# Side-chain replacements in a minibinder against cytochrome b-c1 subunit 7

The target was cytochrome b-c1 complex subunit 7 from *Bemisia tabaci*.

Target sequence: MSVAYGRAFGRAPKFSHSLRKWAWSISGFKEYGLYHDDALHVDPIVEKALTRIPEDVRNARNHRIIRATQLSLMQRILPKEEWTTFEDDQKNRYLWKAIHDVVKEIDEENHWDKKY

Starting binder: MSEKELKELVKKLVKYVMKAEKYKKKLFELLKDPDSGASEEELQDLFNQYIYYQRKSVEYFSKIMN

Predicted starting complex, target first:
Amino acid sequence: MSVAYGRAFGRAPKFSHSLRKWAWSISGFKEYGLYHDDALHVDPIVEKALTRIPEDVRNARNHRIIRATQLSLMQRILPKEEWTTFEDDQKNRYLWKAIHDVVKEIDEENHWDKKY
Amino acid sequence: MSEKELKELVKKLVKYVMKAEKYKKKLFELLKDPDSGASEEELQDLFNQYIYYQRKSVEYFSKIMN
């Protein structure tokens, strides 16, 4: 997943605005105030990308995840006015470029390591 | 992208969202009930199932969004 996401950076979305908005509407994390990038599984690529974003962005991410965890444990959701919107998510892909850069570095390393 | 590929992505997203919700609800029902008798091992298994299906749902969500 992280490799494909990193490679999509800078490219037009594959699917219509309405389909993507529908997918957002059925996602289970907007009620917890999360962005798409907050919900990514922390694999080695994401882990490395997290070291490359500004500290204040990483701290804000940590606060969102901690709040979401607390809400989940209490079996509550945010007030509706605090839900993340589709538009907010589109504007807050804070890991995308960093993930792209990590994938690019891995691809360059594999190129130099290839024999044949 | 083919219409078949889109239909499969949508099907998988819905499936995994529903499965994640199922295991989350089951876990919370047991946690709310002091008389449930659920072992720590049972609770851990339900949590692992919830996390697995949540991760799968995000995977397919991301494929549609990007």

All structures and outcomes were computed rather than measured, with each effect judged by how a prediction model rated the interfaces.

## Contacts with target Met1, Tyr32 and His41

Trial 1 made E59K in the binder's second helix, where Glu59 rested against target Met1. The variant ranked level with the template (the best design so far) and was not kept. Lys59 also met Met1, suggesting that the contact cared little about charge.

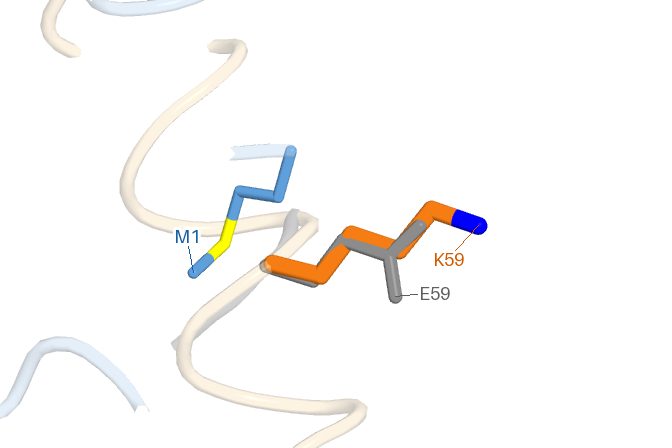
E59K beside target Met1, with the old side chain gray, the new one orange and the target blue. The close-ups each come from a single predicted structure, whose polar contacts are dashed; the text goes by what most predictions agree on, which may be fewer bonds.

In trial 2, K24Q+R55V replaced binder Lys24 and Arg55, which hydrogen-bonded to target Tyr32 and His41, respectively. Predicted binding was weaker, and the pair was dropped. The variant could not be placed reliably. Shorter, uncharged side chains may have missed those partners, but neither replacement could be blamed alone.

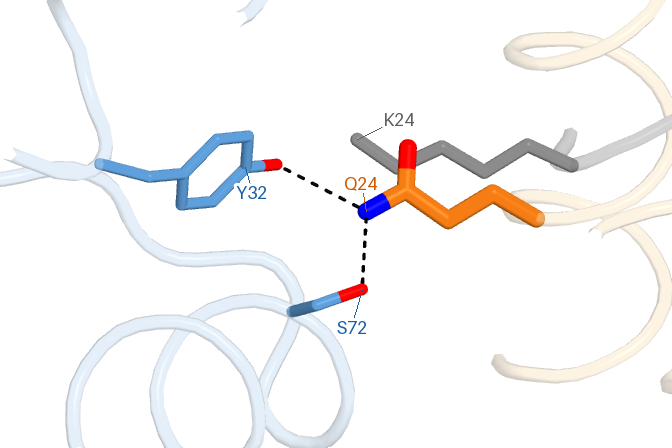
K24Q with target Tyr32 and Ser72.

Trial 3, V58A, trimmed a binder valine lying against target Met1 and Ala39. The predicted loss was large, so valine stayed. No dependable pose emerged, but its two methyl groups probably filled a space that alanine left open.

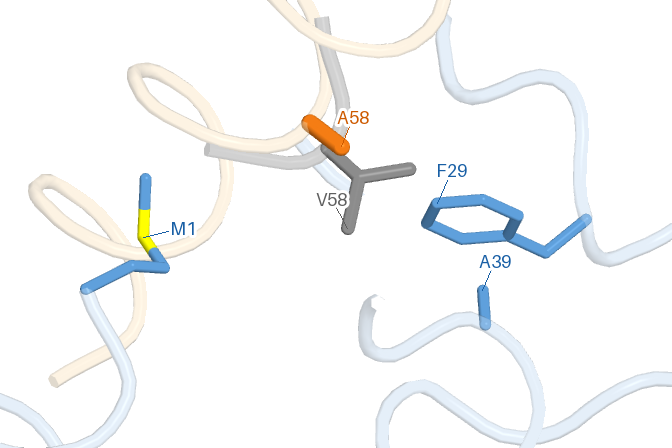
V58A among target Met1, Phe29 and Ala39.

## The end of the binder's second helix

Binder Lys63, which only grazed target Phe15, was replaced in trial 4 (K63M). The ranking hardly moved, and the template stood. Met63 was equally peripheral, and the disappearance of the hydrogen bond from binder Arg55 to target His41 carried no evident cost.

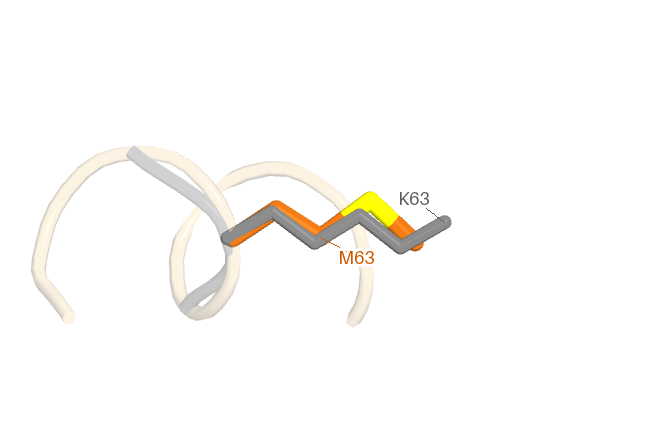
K63M, with no target residue near enough to draw.

Trial 5 introduced F61L where binder Phe61 sat among target Ala23, Trp24, Ser27, Phe29 and His36. This design ranked better and became the template. Leu61 touched only Ala23, Ser27 and Phe29, while binder Met1 left target Lys14 and Phe15, and binder Met65 left target Arg20. Since contacts were lost, the benefit may have come from a smaller hydrophobic side chain fitting a crowded site more easily.

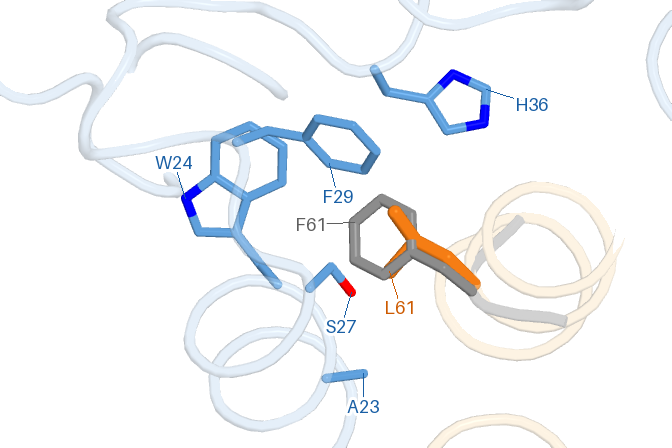
F61L among target Ala23, Trp24, Ser27, Phe29 and His36.

Trial 6 combined L13N+M65F. Binder Leu13, on the first helix, touched target Ala23 and Ile26, and binder Met65 touched target Trp24 and Phe86. The pair was expected to reduce affinity sharply and was discarded. No trustworthy pose was available to show whether the short polar asparagine, the rigid ring or both were responsible.

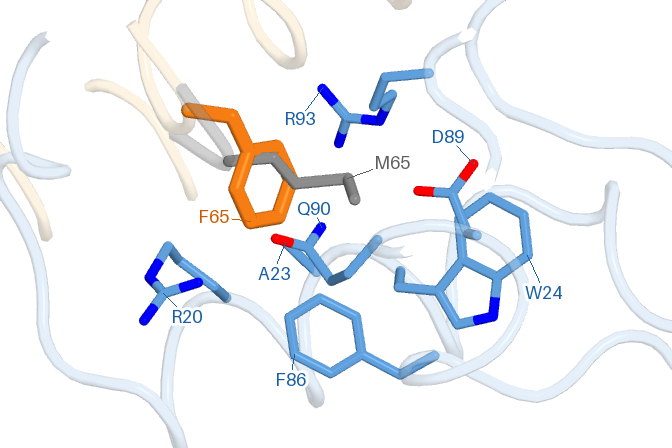
M65F laid onto the earlier design's pose, near target Arg20, Trp24 and Phe86.

Trial 7 tested M65F alone, at the same contact with target Trp24 and Phe86. It too ranked far worse, and methionine remained. The pose was again uncertain, but a flexible chain plausibly fitted between these aromatic residues where another ring could not. Because M65F sufficed for a large predicted loss, the effect of L13N remained unknown.

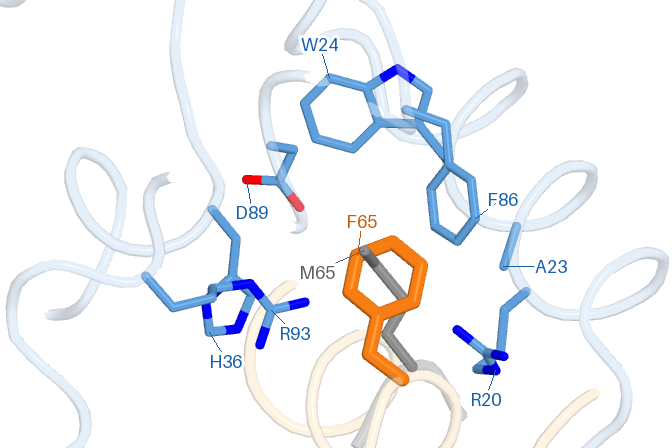
M65F with target Arg20, Trp24, His36 and Phe86.

In trial 8, S62V removed a binder hydroxyl that hydrogen-bonded to target His36. Predicted binding was essentially unchanged, and serine was retained. Val62 lay against target Met1, Tyr5 and His36, binder Val58 reached target Leu40, and binder Ile64 lost target Arg20. Added packing may have offset the missing bond.

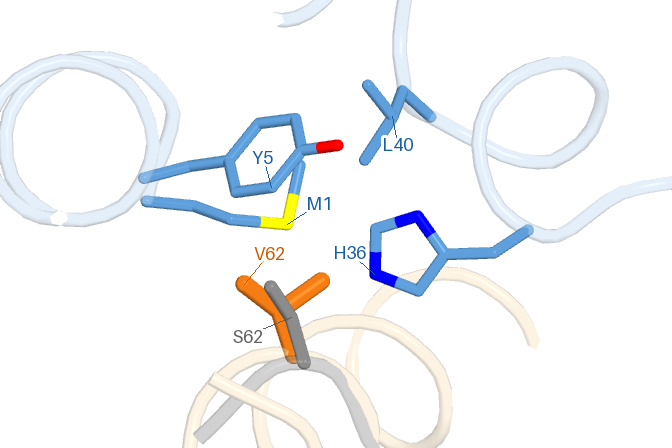
S62V with target Met1, Tyr5, His36 and Leu40.

## The rim of the interface

Trial 9, E21K, reversed the charge of binder Glu21, a first-helix residue with no consistent target partner. The replacement was expected to help and was carried forward. Lys21 found no stable partner either, and binder Ile64 lost target Arg20, so the contacts did not explain the result.

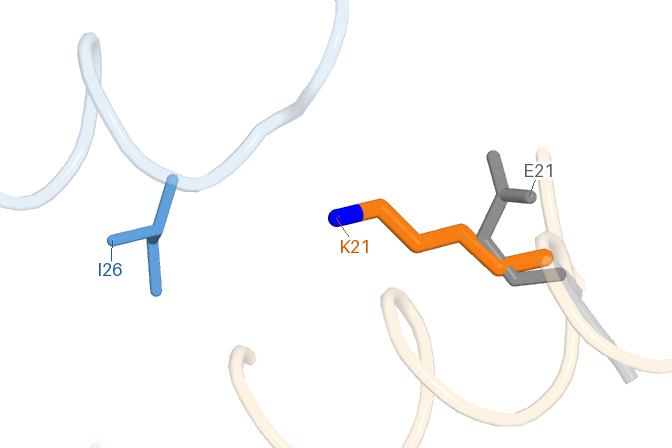
E21K near target Ile26.

Trial 10 applied K63I to the binder lysine at the fringe of target Phe15. A predicted gain followed, making this the template. Ile63 still scarcely reached Phe15, leaving the cause unclear. Methionine had been neutral here in an earlier template, so simply removing the charge seemed an insufficient explanation.

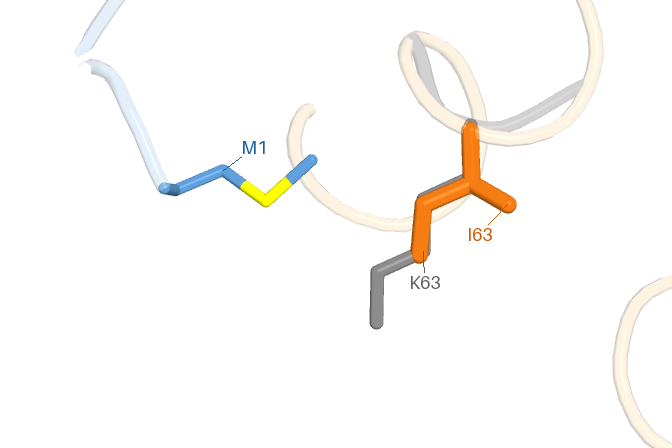
K63I near target Met1.

In trial 11, E29F replaced a binder glutamate that only brushed target Gln75. The variant ranked about the same and was set aside. Phe29 was just as marginal, presumably too far out to bury its ring.

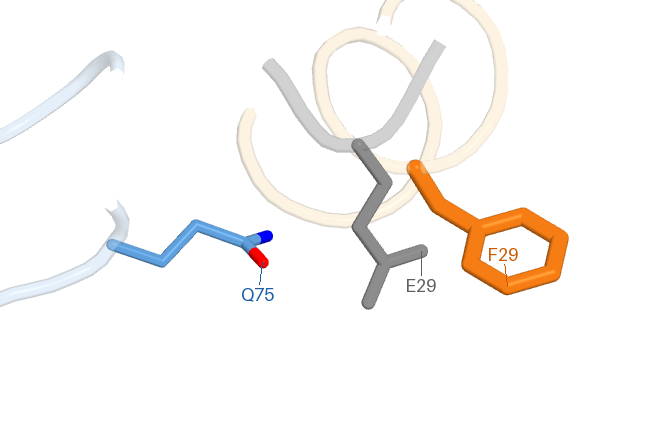
E29F beside target Gln75.

## The target-facing sides of both helices

Trial 12 made L6M+F28Y in the first helix, where binder Leu6 contacted target Phe15 and Leu19, and binder Phe28 contacted target Ser72 and Leu73. Predicted affinity held steady, and the pair was not adopted. Met6 kept both partners, while Tyr28 met target Gln75 and hydrogen-bonded to the side chain and backbone of Ser72. Binder Lys24 regained its bond to target Tyr32 and binder Leu61 reached target Trp24, but binder Val17 and Leu61 left target Ser27. These shifts may have cancelled out.

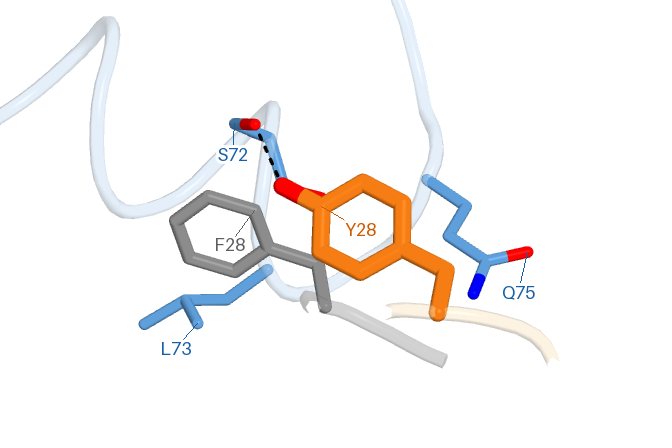
F28Y with target Ser72, Leu73 and Gln75.

Trial 13, E59D, shortened the binder glutamate beside target Met1. It was expected neither to help nor to hurt, and the template was unchanged. Asp59 preserved the contact, as lysine had, suggesting tolerance of both length and charge.

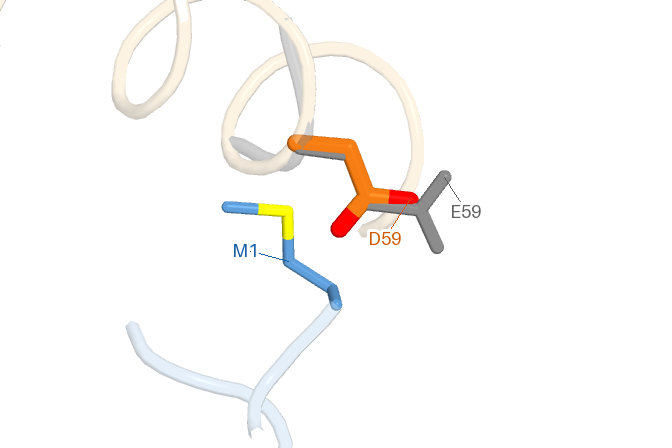
E59D beside target Met1.

Trial 14 introduced L6M+L13H, with binder Leu6 against target Phe15 and Leu19, and binder Leu13 against target Ala23 and Ile26. Predicted binding was stronger, and both replacements entered the template. Met6 retained only Phe15, whereas His13 kept both neighbours and added hydrogen bonds to target Ser27 and the Ala23 backbone.

Elsewhere, binder Met1 moved from target Phe15 to Lys14, and binder Val10 from target Trp22 to Phe15. Binder Lys24 bonded to target Tyr32, and binder Val17 lost target Ser27. Histidine's ability to pack while satisfying polar groups offered a plausible reason for the outcome, although neither replacement was tested alone.

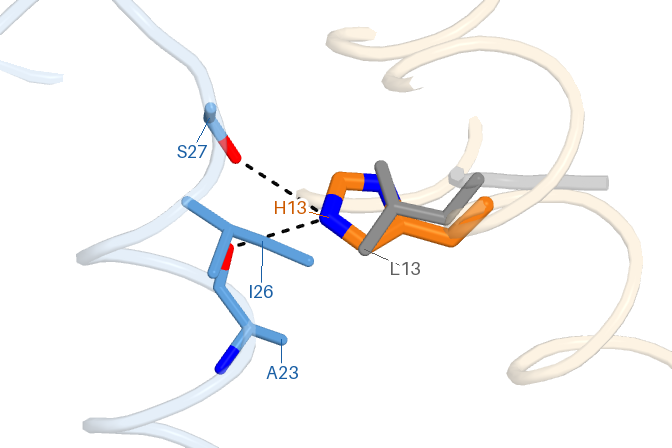
L13H with target Ala23, Ile26 and Ser27.

In trial 15, L61W enlarged the binder leucine then enclosed by target Ala23, Trp24, Phe29 and His36. The design ranked far worse and was rejected. Trp61 kept these neighbours and added Ser27, and binder Lys32, Glu59 and Met65 also gained contacts. However, binder His13 lost both hydrogen bonds, and binder Leu31 left target Gln75. The bulky indole probably disturbed the surrounding fit, consistent with leucine having outranked phenylalanine.

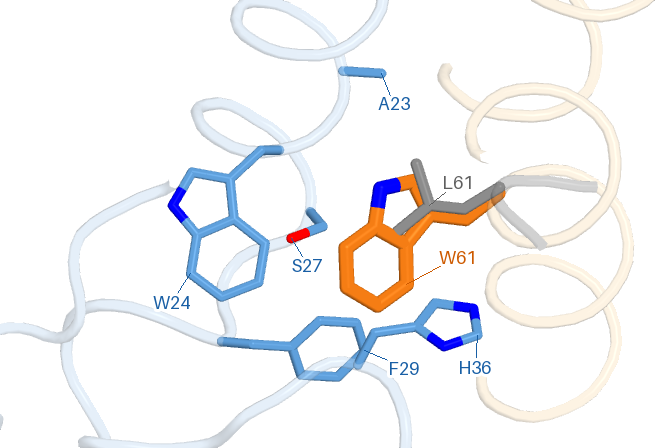
L61W among target Ala23, Trp24, Ser27, Phe29 and His36.

## The patch around target Tyr32 and Gln75

Trial 16, F28L, removed the binder ring that now lay against target Gln75. The replacement was expected to hurt and was not kept. Leu28 still touched Gln75, but binder Leu31 no longer did, and binder Gln54 lost its hydrogen bond to the backbone of target Ser27. A broad aromatic face may have helped to seat both helices.

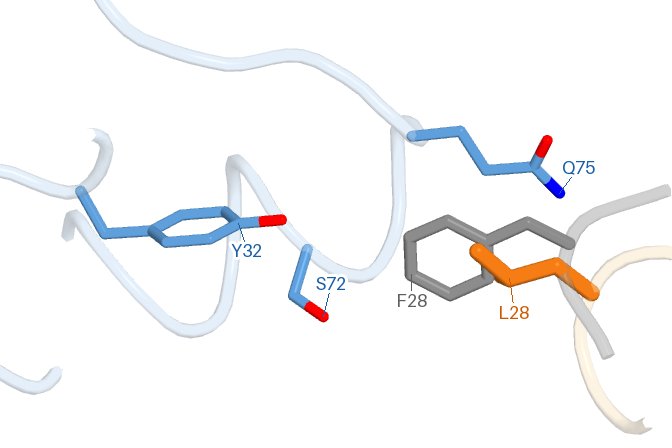
F28L with target Tyr32, Ser72 and Gln75.

Trial 17 paired F28Y+F47H. Binder Phe28 contacted target Gln75, while binder Phe47, on the second helix, had no lasting target contact. The pair was expected to enhance affinity and was adopted. Tyr28 stayed against Gln75 and hydrogen-bonded to target Tyr32, while His47 remained without a regular partner. The new bond may have contributed, but F28Y had also been part of a neutral pair in trial 12, so credit could not be assigned.

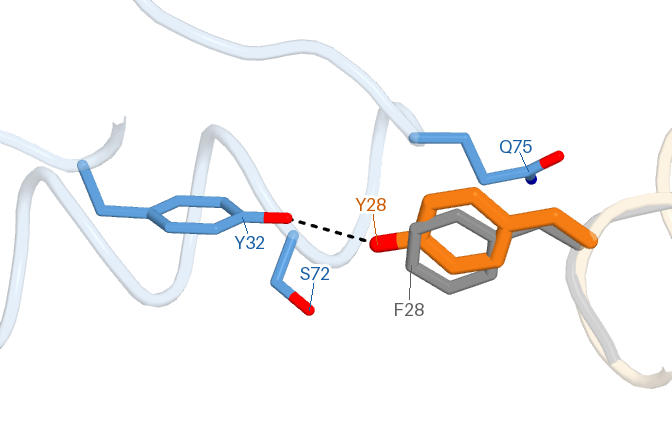
F28Y with target Tyr32, Ser72 and Gln75.

## The interface as a whole

The best design, from trial 17, carried L6M+L13H+E21K+F28Y+F47H+F61L+K63I. It ranked far better than the start, and its interface was predicted with confidence.

Final binder: MSEKEMKELVKKHVKYVMKAKKYKKKLYELLKDPDSGASEEELQDLHNQYIYYQRKSVEYLSIIMN

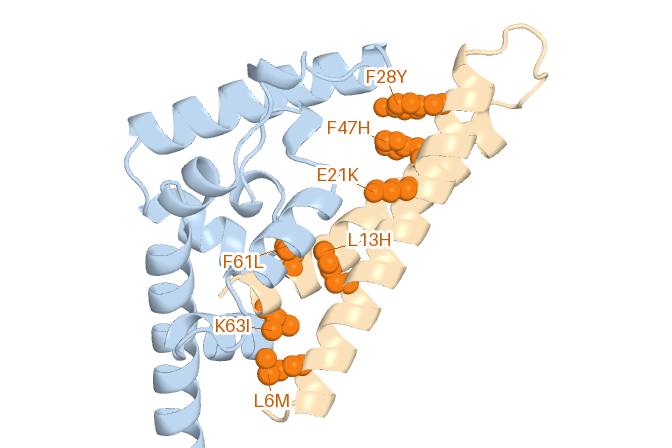
The final complex, with the target pale blue, the binder pale orange and side chains that differ from the start as orange spheres.

On the binder's second helix, the predictions favored hydrophobic side chains of closely matched size: Val58 against target Phe29, Ala39 and Leu40, Leu61 among target Ala23, Trp24, Phe29 and His36, and flexible Met65 beside target Trp24 and His36.

On the first helix, the favored design covered target Phe15 with nonpolar residues at binder positions 6, 9 and 10. It also used rings able both to pack and to hydrogen-bond, each introduced as part of a pair: binder His13 at target Ala23 and Ser27, and binder Tyr28 at target Tyr32 and Gln75. Binder Lys21 and Ile63 were preferred for unexplained reasons, while positions 29, 59 and 62 tolerated the replacements tried.

The predictions weighed most heavily against alanine at binder position 58, tryptophan at 61 and phenylalanine at 65. They also disfavored leucine at 28 and the K24Q+R55V pair. Overall, they appeared to reward the fit of a side chain more than the number of target residues it touched.